The target was a RelE/ParE family toxin from a type II toxin-antitoxin system of Bacillaceae.

Target sequence: MHYASEDHSRILLSEEFCVSPQKDKRLGRDEDLLERIASSLDSLDDFGTDKNYYPAGNLEPKGDGWWCLRIRHKNNYWRILFRKVDLKNYGIINIFLKKENKISKRDWDTAKRIAKREGWL

Starting nanobody, numbered sequentially along the chain: EVQLVESGGGTVQPGGSLRLSCEVSGTKSSLYILGWDRQAPGKQRELVATISGRGRIKYADSVKGRFAISRDKDKNTVYLEMNNLKPEDTAVYYCDVRPSYFFLGAGDISWGQGTQVTVSS

All structures and binding outcomes here were computed, and none was measured.

## Candidate 1: Y101S

The binder's Y101, in CDR3, lay against target S5, H8 and A38 and hydrogen-bonded to D42. The Y101S change seemed to do nothing to predicted binding, so the starting design remained the baseline. Serine hydrogen-bonded to the backbone of target A4, the pose shifted, and binder F102 reached target F17 and A38. This rearrangement may have compensated for the missing ring.

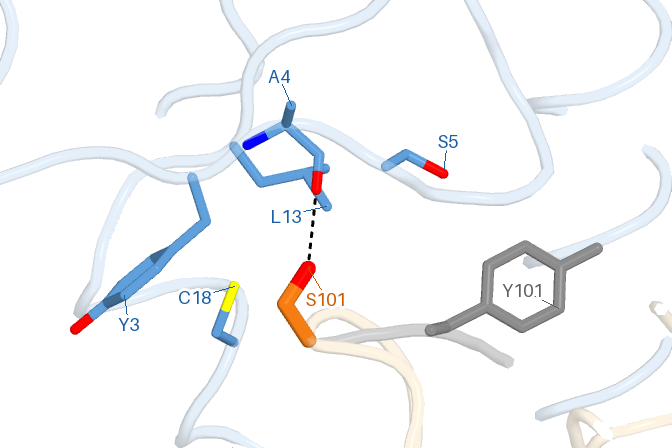
Y101S near target A4 and S5, with the old binder overlaid on the new pose, the old side chain gray, the new one orange and target residues blue. Throughout, dashed lines are the polar contacts of just the one model drawn; a bond that most other predictions lack is treated as absent in the text.

## Candidate 2: R54P, Y101I, F102G

In CDR2, R54 touched target D7 and D42 and formed salt bridges with D45 and D46. Y101 had its original contacts, while F102 met target H2, C18 and the A4 backbone. Together, R54P, Y101I and F102G likely made a looser binder than the baseline and were dropped. No reliable pose emerged. Losing a charge and two rings was plausibly too much, but no single change could be blamed.

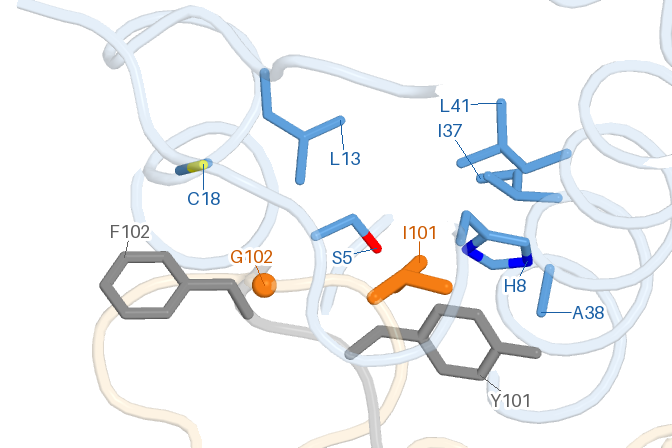
Y101I and F102G among target S5, H8, C18 and A38.

## Candidate 3: S100T

CDR3's S100 only grazed target A4 and S5. As a result of S100T, predicted affinity was neither gained nor lost, and the baseline stood. Threonine made the same faint contacts, suggesting that its extra methyl group had little to engage.

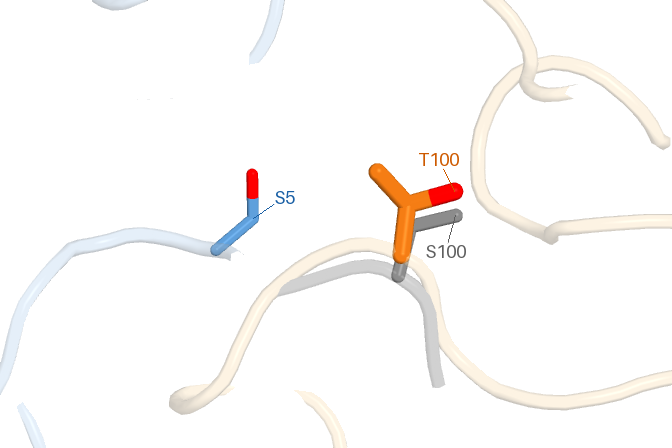
S100T beside target S5.

## Candidate 4: K28D

K28, in CDR1, formed salt bridges with D32 and E35 on a target helix. The K28D change seemed to hurt modelled binding and was discarded. The binder could not be placed with confidence, but an acid facing those carboxylates would probably be repelled.

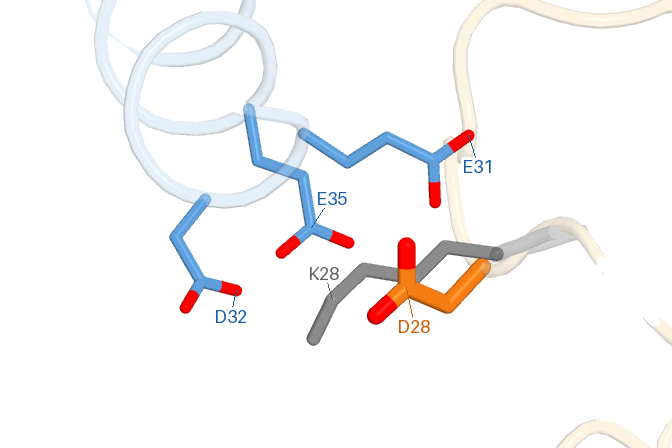
K28D overlaid on the earlier pose, near target E31, D32 and E35.

## Candidate 5: Y101K

This change again replaced the CDR3 tyrosine that touched target S5, H8, A38 and D42. Y101K likely left the binder neither tighter nor looser, and it was not kept. In a shifted pose, lysine leaned on target Y3, and the CDR2 backbone gained hydrogen bonds to target D7. These may have offset packing lost by binder F102 and F103.

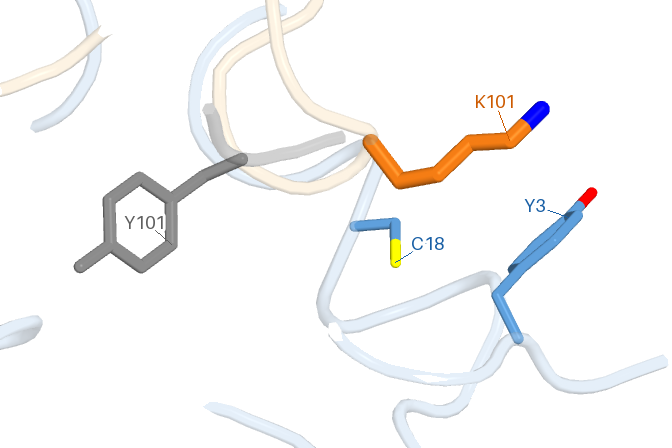
Y101K near target Y3 and C18, with the old binder overlaid on the new pose.

## Candidate 6: R54K

Binder R54 spanned target D7, D42, D45 and D46. With R54K, computed affinity neither rose nor fell, so arginine stayed. Lysine retained the D42 contact and the D46 salt bridge but let go of D7 and D45. A positive charge near this acidic patch may have mattered more than arginine's wider network.

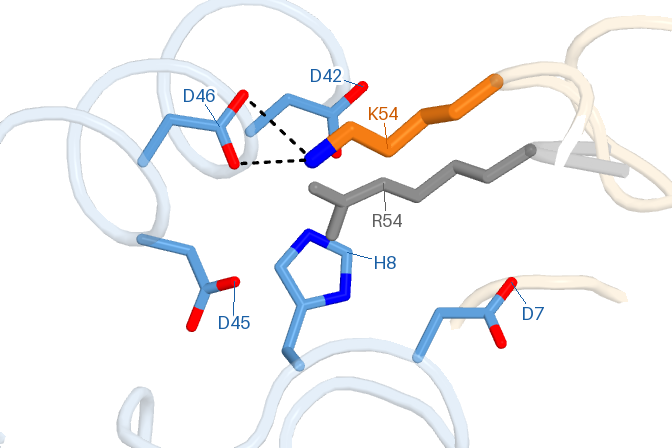
R54K with target D7, D42, D45 and D46.

## Candidate 7: F103L

CDR3's F103 covered a hydrophobic target patch formed by L13, F17, C18, L34, I37 and L41. The F103L change seemed to make no difference to predicted binding and was set aside. Leucine sat against target P21 instead, while binder F102 picked up target F17. The contacts did not fully explain why so much lost packing was tolerated.

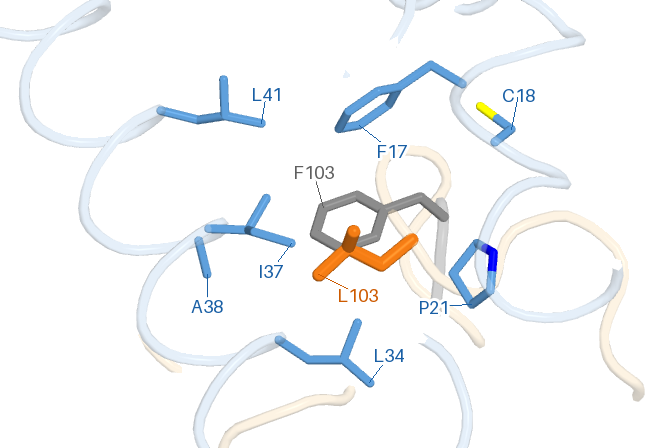
F103L among target F17, P21, L34 and I37.

## Candidate 8: Y101M

Binder Y101 offered its ring to target S5, H8 and A38 and a hydrogen bond to D42. Y101M was predicted to bind about as tightly as the baseline, which was retained. Methionine nestled against target A38 and L41. As with serine and lysine, the tyrosine's hydrogen bond appeared dispensable.

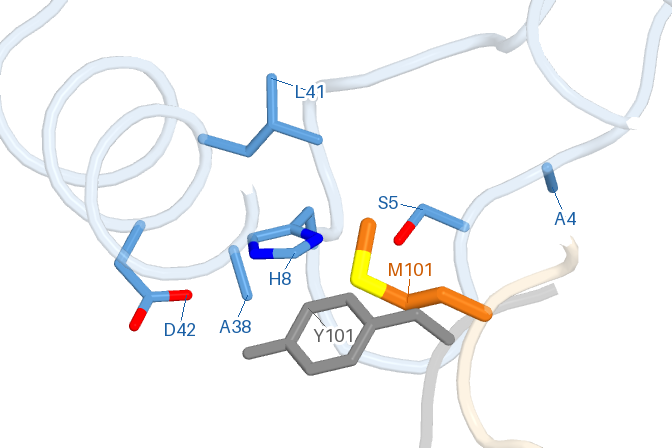
Y101M near target H8, A38, L41 and D42.

## Candidate 9: L31K

L31, in CDR1, rested against target E31 and E35. As a result of L31K, expected affinity was neither gained nor lost, and leucine stayed. The pose shifted, with lysine touching target A38 and pairing with D42, while binder K28 lost its salt bridges. One electrostatic attachment had apparently been traded for another.

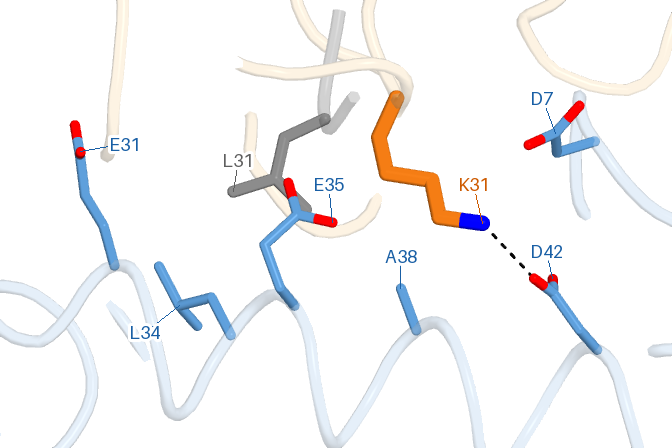
L31K with target E31, E35, A38 and D42.

## Candidate 10: G53A

CDR2's G53 made only glancing contact with target D7. The G53A change seemed to help predicted binding, and this candidate became the baseline. Alanine had no consistent target partner, and the added contact between binder K28 and target E31 had also appeared in neutral candidates. The contacts therefore did not explain the gain, though replacing a flexible glycine might have steadied the loop.

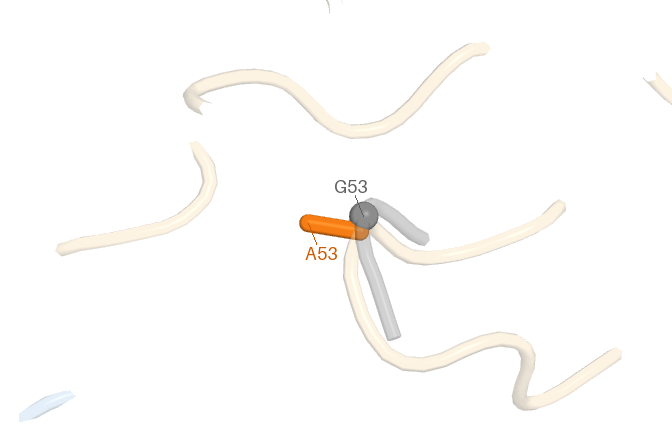
G53A, with no target residue close enough to draw.

## Candidate 11: S52T, S100R, F103K

In CDR2, S52 hydrogen-bonded to target D7. In CDR3, S100 skimmed target A4 and S5, and F103 occupied the hydrophobic patch. S52T, S100R and F103K together likely made a tighter binder, and all three joined the baseline.

T52 kept the hydrogen bond and added packing against target D7, while R100 formed salt bridges with target D7 and D42. K103 lay along target Y3, C18 and V19, paired with E15, and hydrogen-bonded to Y3 and, backbone to backbone, C18. Binder Y101 lost its bond to target D42 and took over part of the hydrophobic patch. Better charge pairing probably contributed, although no change was tested alone.

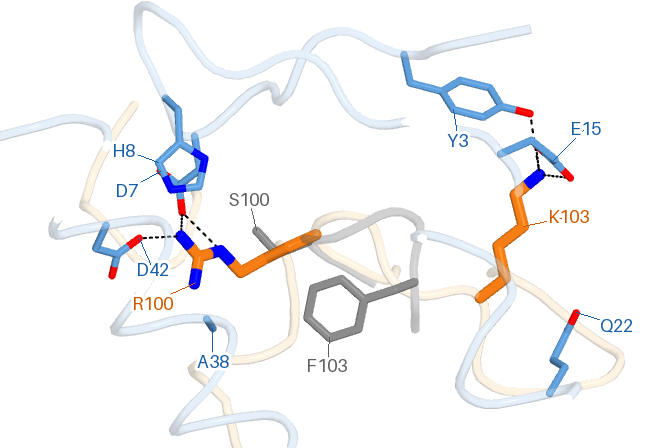
F103K and S100R with target Y3, D7, E15 and D42, the old binder overlaid on the new pose.

## Candidate 12: Y101F

Binder Y101 now sat against target L13, F17, A38 and L41. As a result of Y101F, predicted affinity was gained, and the change was carried forward. Phenylalanine kept those contacts and added target H8. Burying a hydroxyl without a hydrogen-bond partner is costly, so removing it probably suited these largely nonpolar surroundings. The earlier, neutral changes at this position had begun from a different CDR3 arrangement.

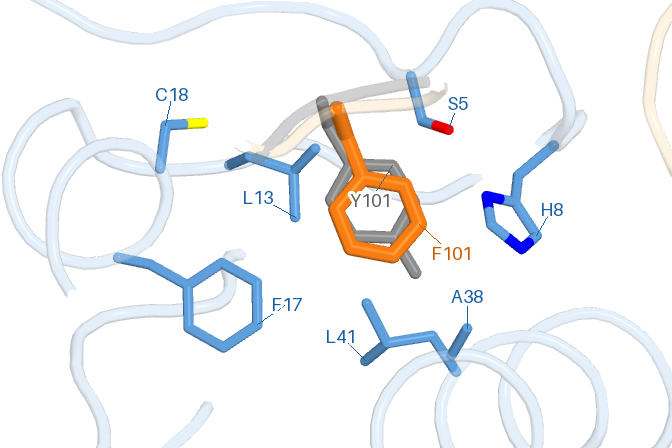
Y101F among target H8, L13, F17, A38 and L41.

## Candidate 13: F102V

Next along CDR3, F102 touched target F17, P21, L34 and I37. The F102V change seemed to hurt modelled binding severely and was rejected. Valine merely brushed target C18, and binder K103 lost its backbone bond to C18 and its contact with target V19. The short, branched side chain probably could neither fill the ring's space nor hold its neighbor in place.

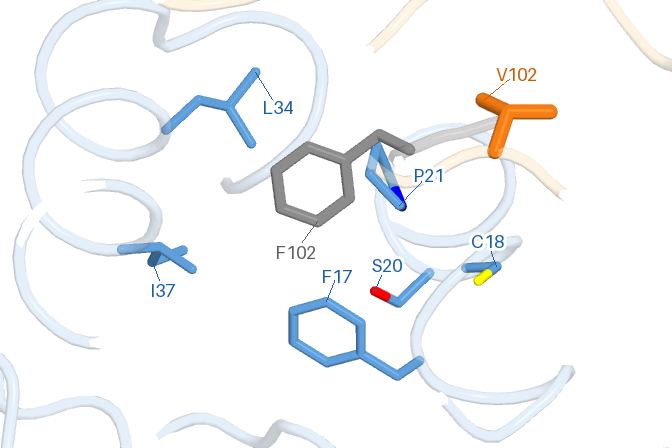
F102V near target F17, C18, P21, L34 and I37.

## Candidate 14: S30N, T52P, G105A

CDR1's S30 hydrogen-bonded to target E35, CDR2's T52 did the same with target D7, and CDR3's G105 scarcely reached target Q22. S30N, T52P and G105A likely made the binder looser, so the baseline held. Each new residue touched the same partner, but both hydrogen bonds vanished, as did those from binder A53 and R54 to target D7 and from binder R56 to target H8. Proline may have distorted CDR2, though its share of the loss could not be separated.

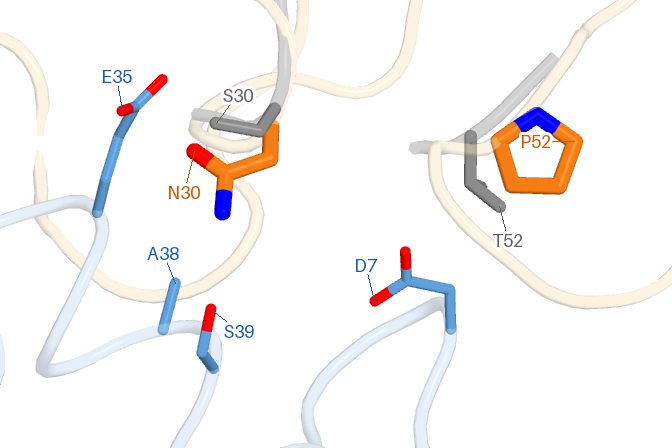
S30N and T52P with target D7 and E35.

## Candidate 15: T27H, K58Y, L104H

T27 in CDR1 hydrogen-bonded to target E31, K58 in CDR2 lightly touched target E6, and L104 in CDR3 rested on target P21. As a result of T27H, K58Y and L104H, much predicted affinity was lost, and none was kept. H27 and H104 only grazed target E31 and E6, respectively, and Y58 had no stable partner. Binder F101 and F102 both lost target F17, and F102 also lost target I37. Disturbed hydrophobic packing could account for the large drop, but the responsible change remained unknown.

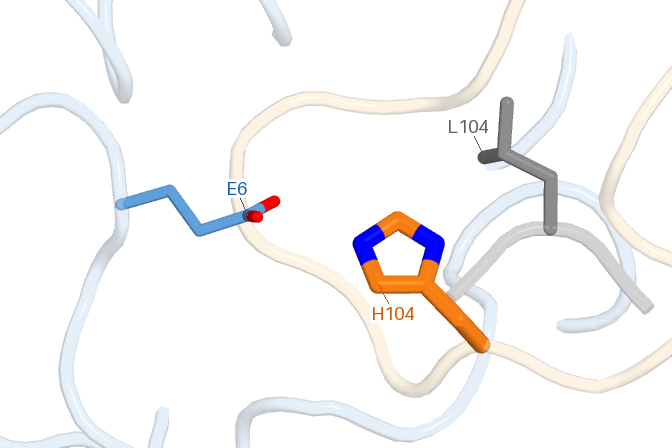
L104H near target E6, with the old binder overlaid on the new pose.

## The final design

The best design carried S52T, G53A, S100R, Y101F and F103K. It was predicted to bind far better than the start, with moderate confidence in its modelled interface.

Final sequence: EVQLVESGGGTVQPGGSLRLSCEVSGTKSSLYILGWDRQAPGKQRELVATITARGRIKYADSVKGRFAISRDKDKNTVYLEMNNLKPEDTAVYYCDVRPRFFKLGAGDISWGQGTQVTVSS

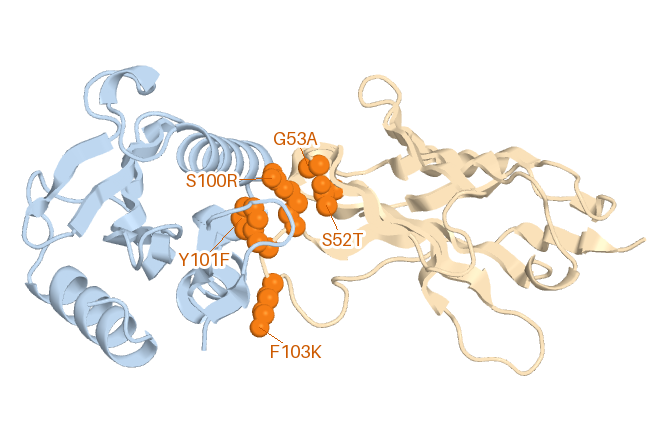
The final complex, with the target pale blue, the binder pale orange and side chains that differ from the start as orange spheres.

## What the predictions favored

The predictions favored phenylalanines at binder positions 101 and 102, covering the target's hydrophobic patch around L13, F17, L34, I37 and L41, with binder L104 alongside on target P21.

Around this patch, they favored positive side chains facing the target's acids: binder position 28 toward D32 and E35, 54 toward D42, D45 and D46, 100 toward D7 and D42, and 103 toward E15. Lysine served as well as arginine at 54 in the starting design, while R100 and K103 were supported only as part of a combined change. Small hydrogen-bonding residues at binder positions 27, 30 and 52, plus alanine at 53, completed the preferred pattern.

The predictions argued against an acid at binder position 28 and against shrinking F102 to valine. Less conclusively, because the changes came in groups, they also disfavored prolines in CDR2 and replacing T27, K58 and L104 together with polar aromatic residues.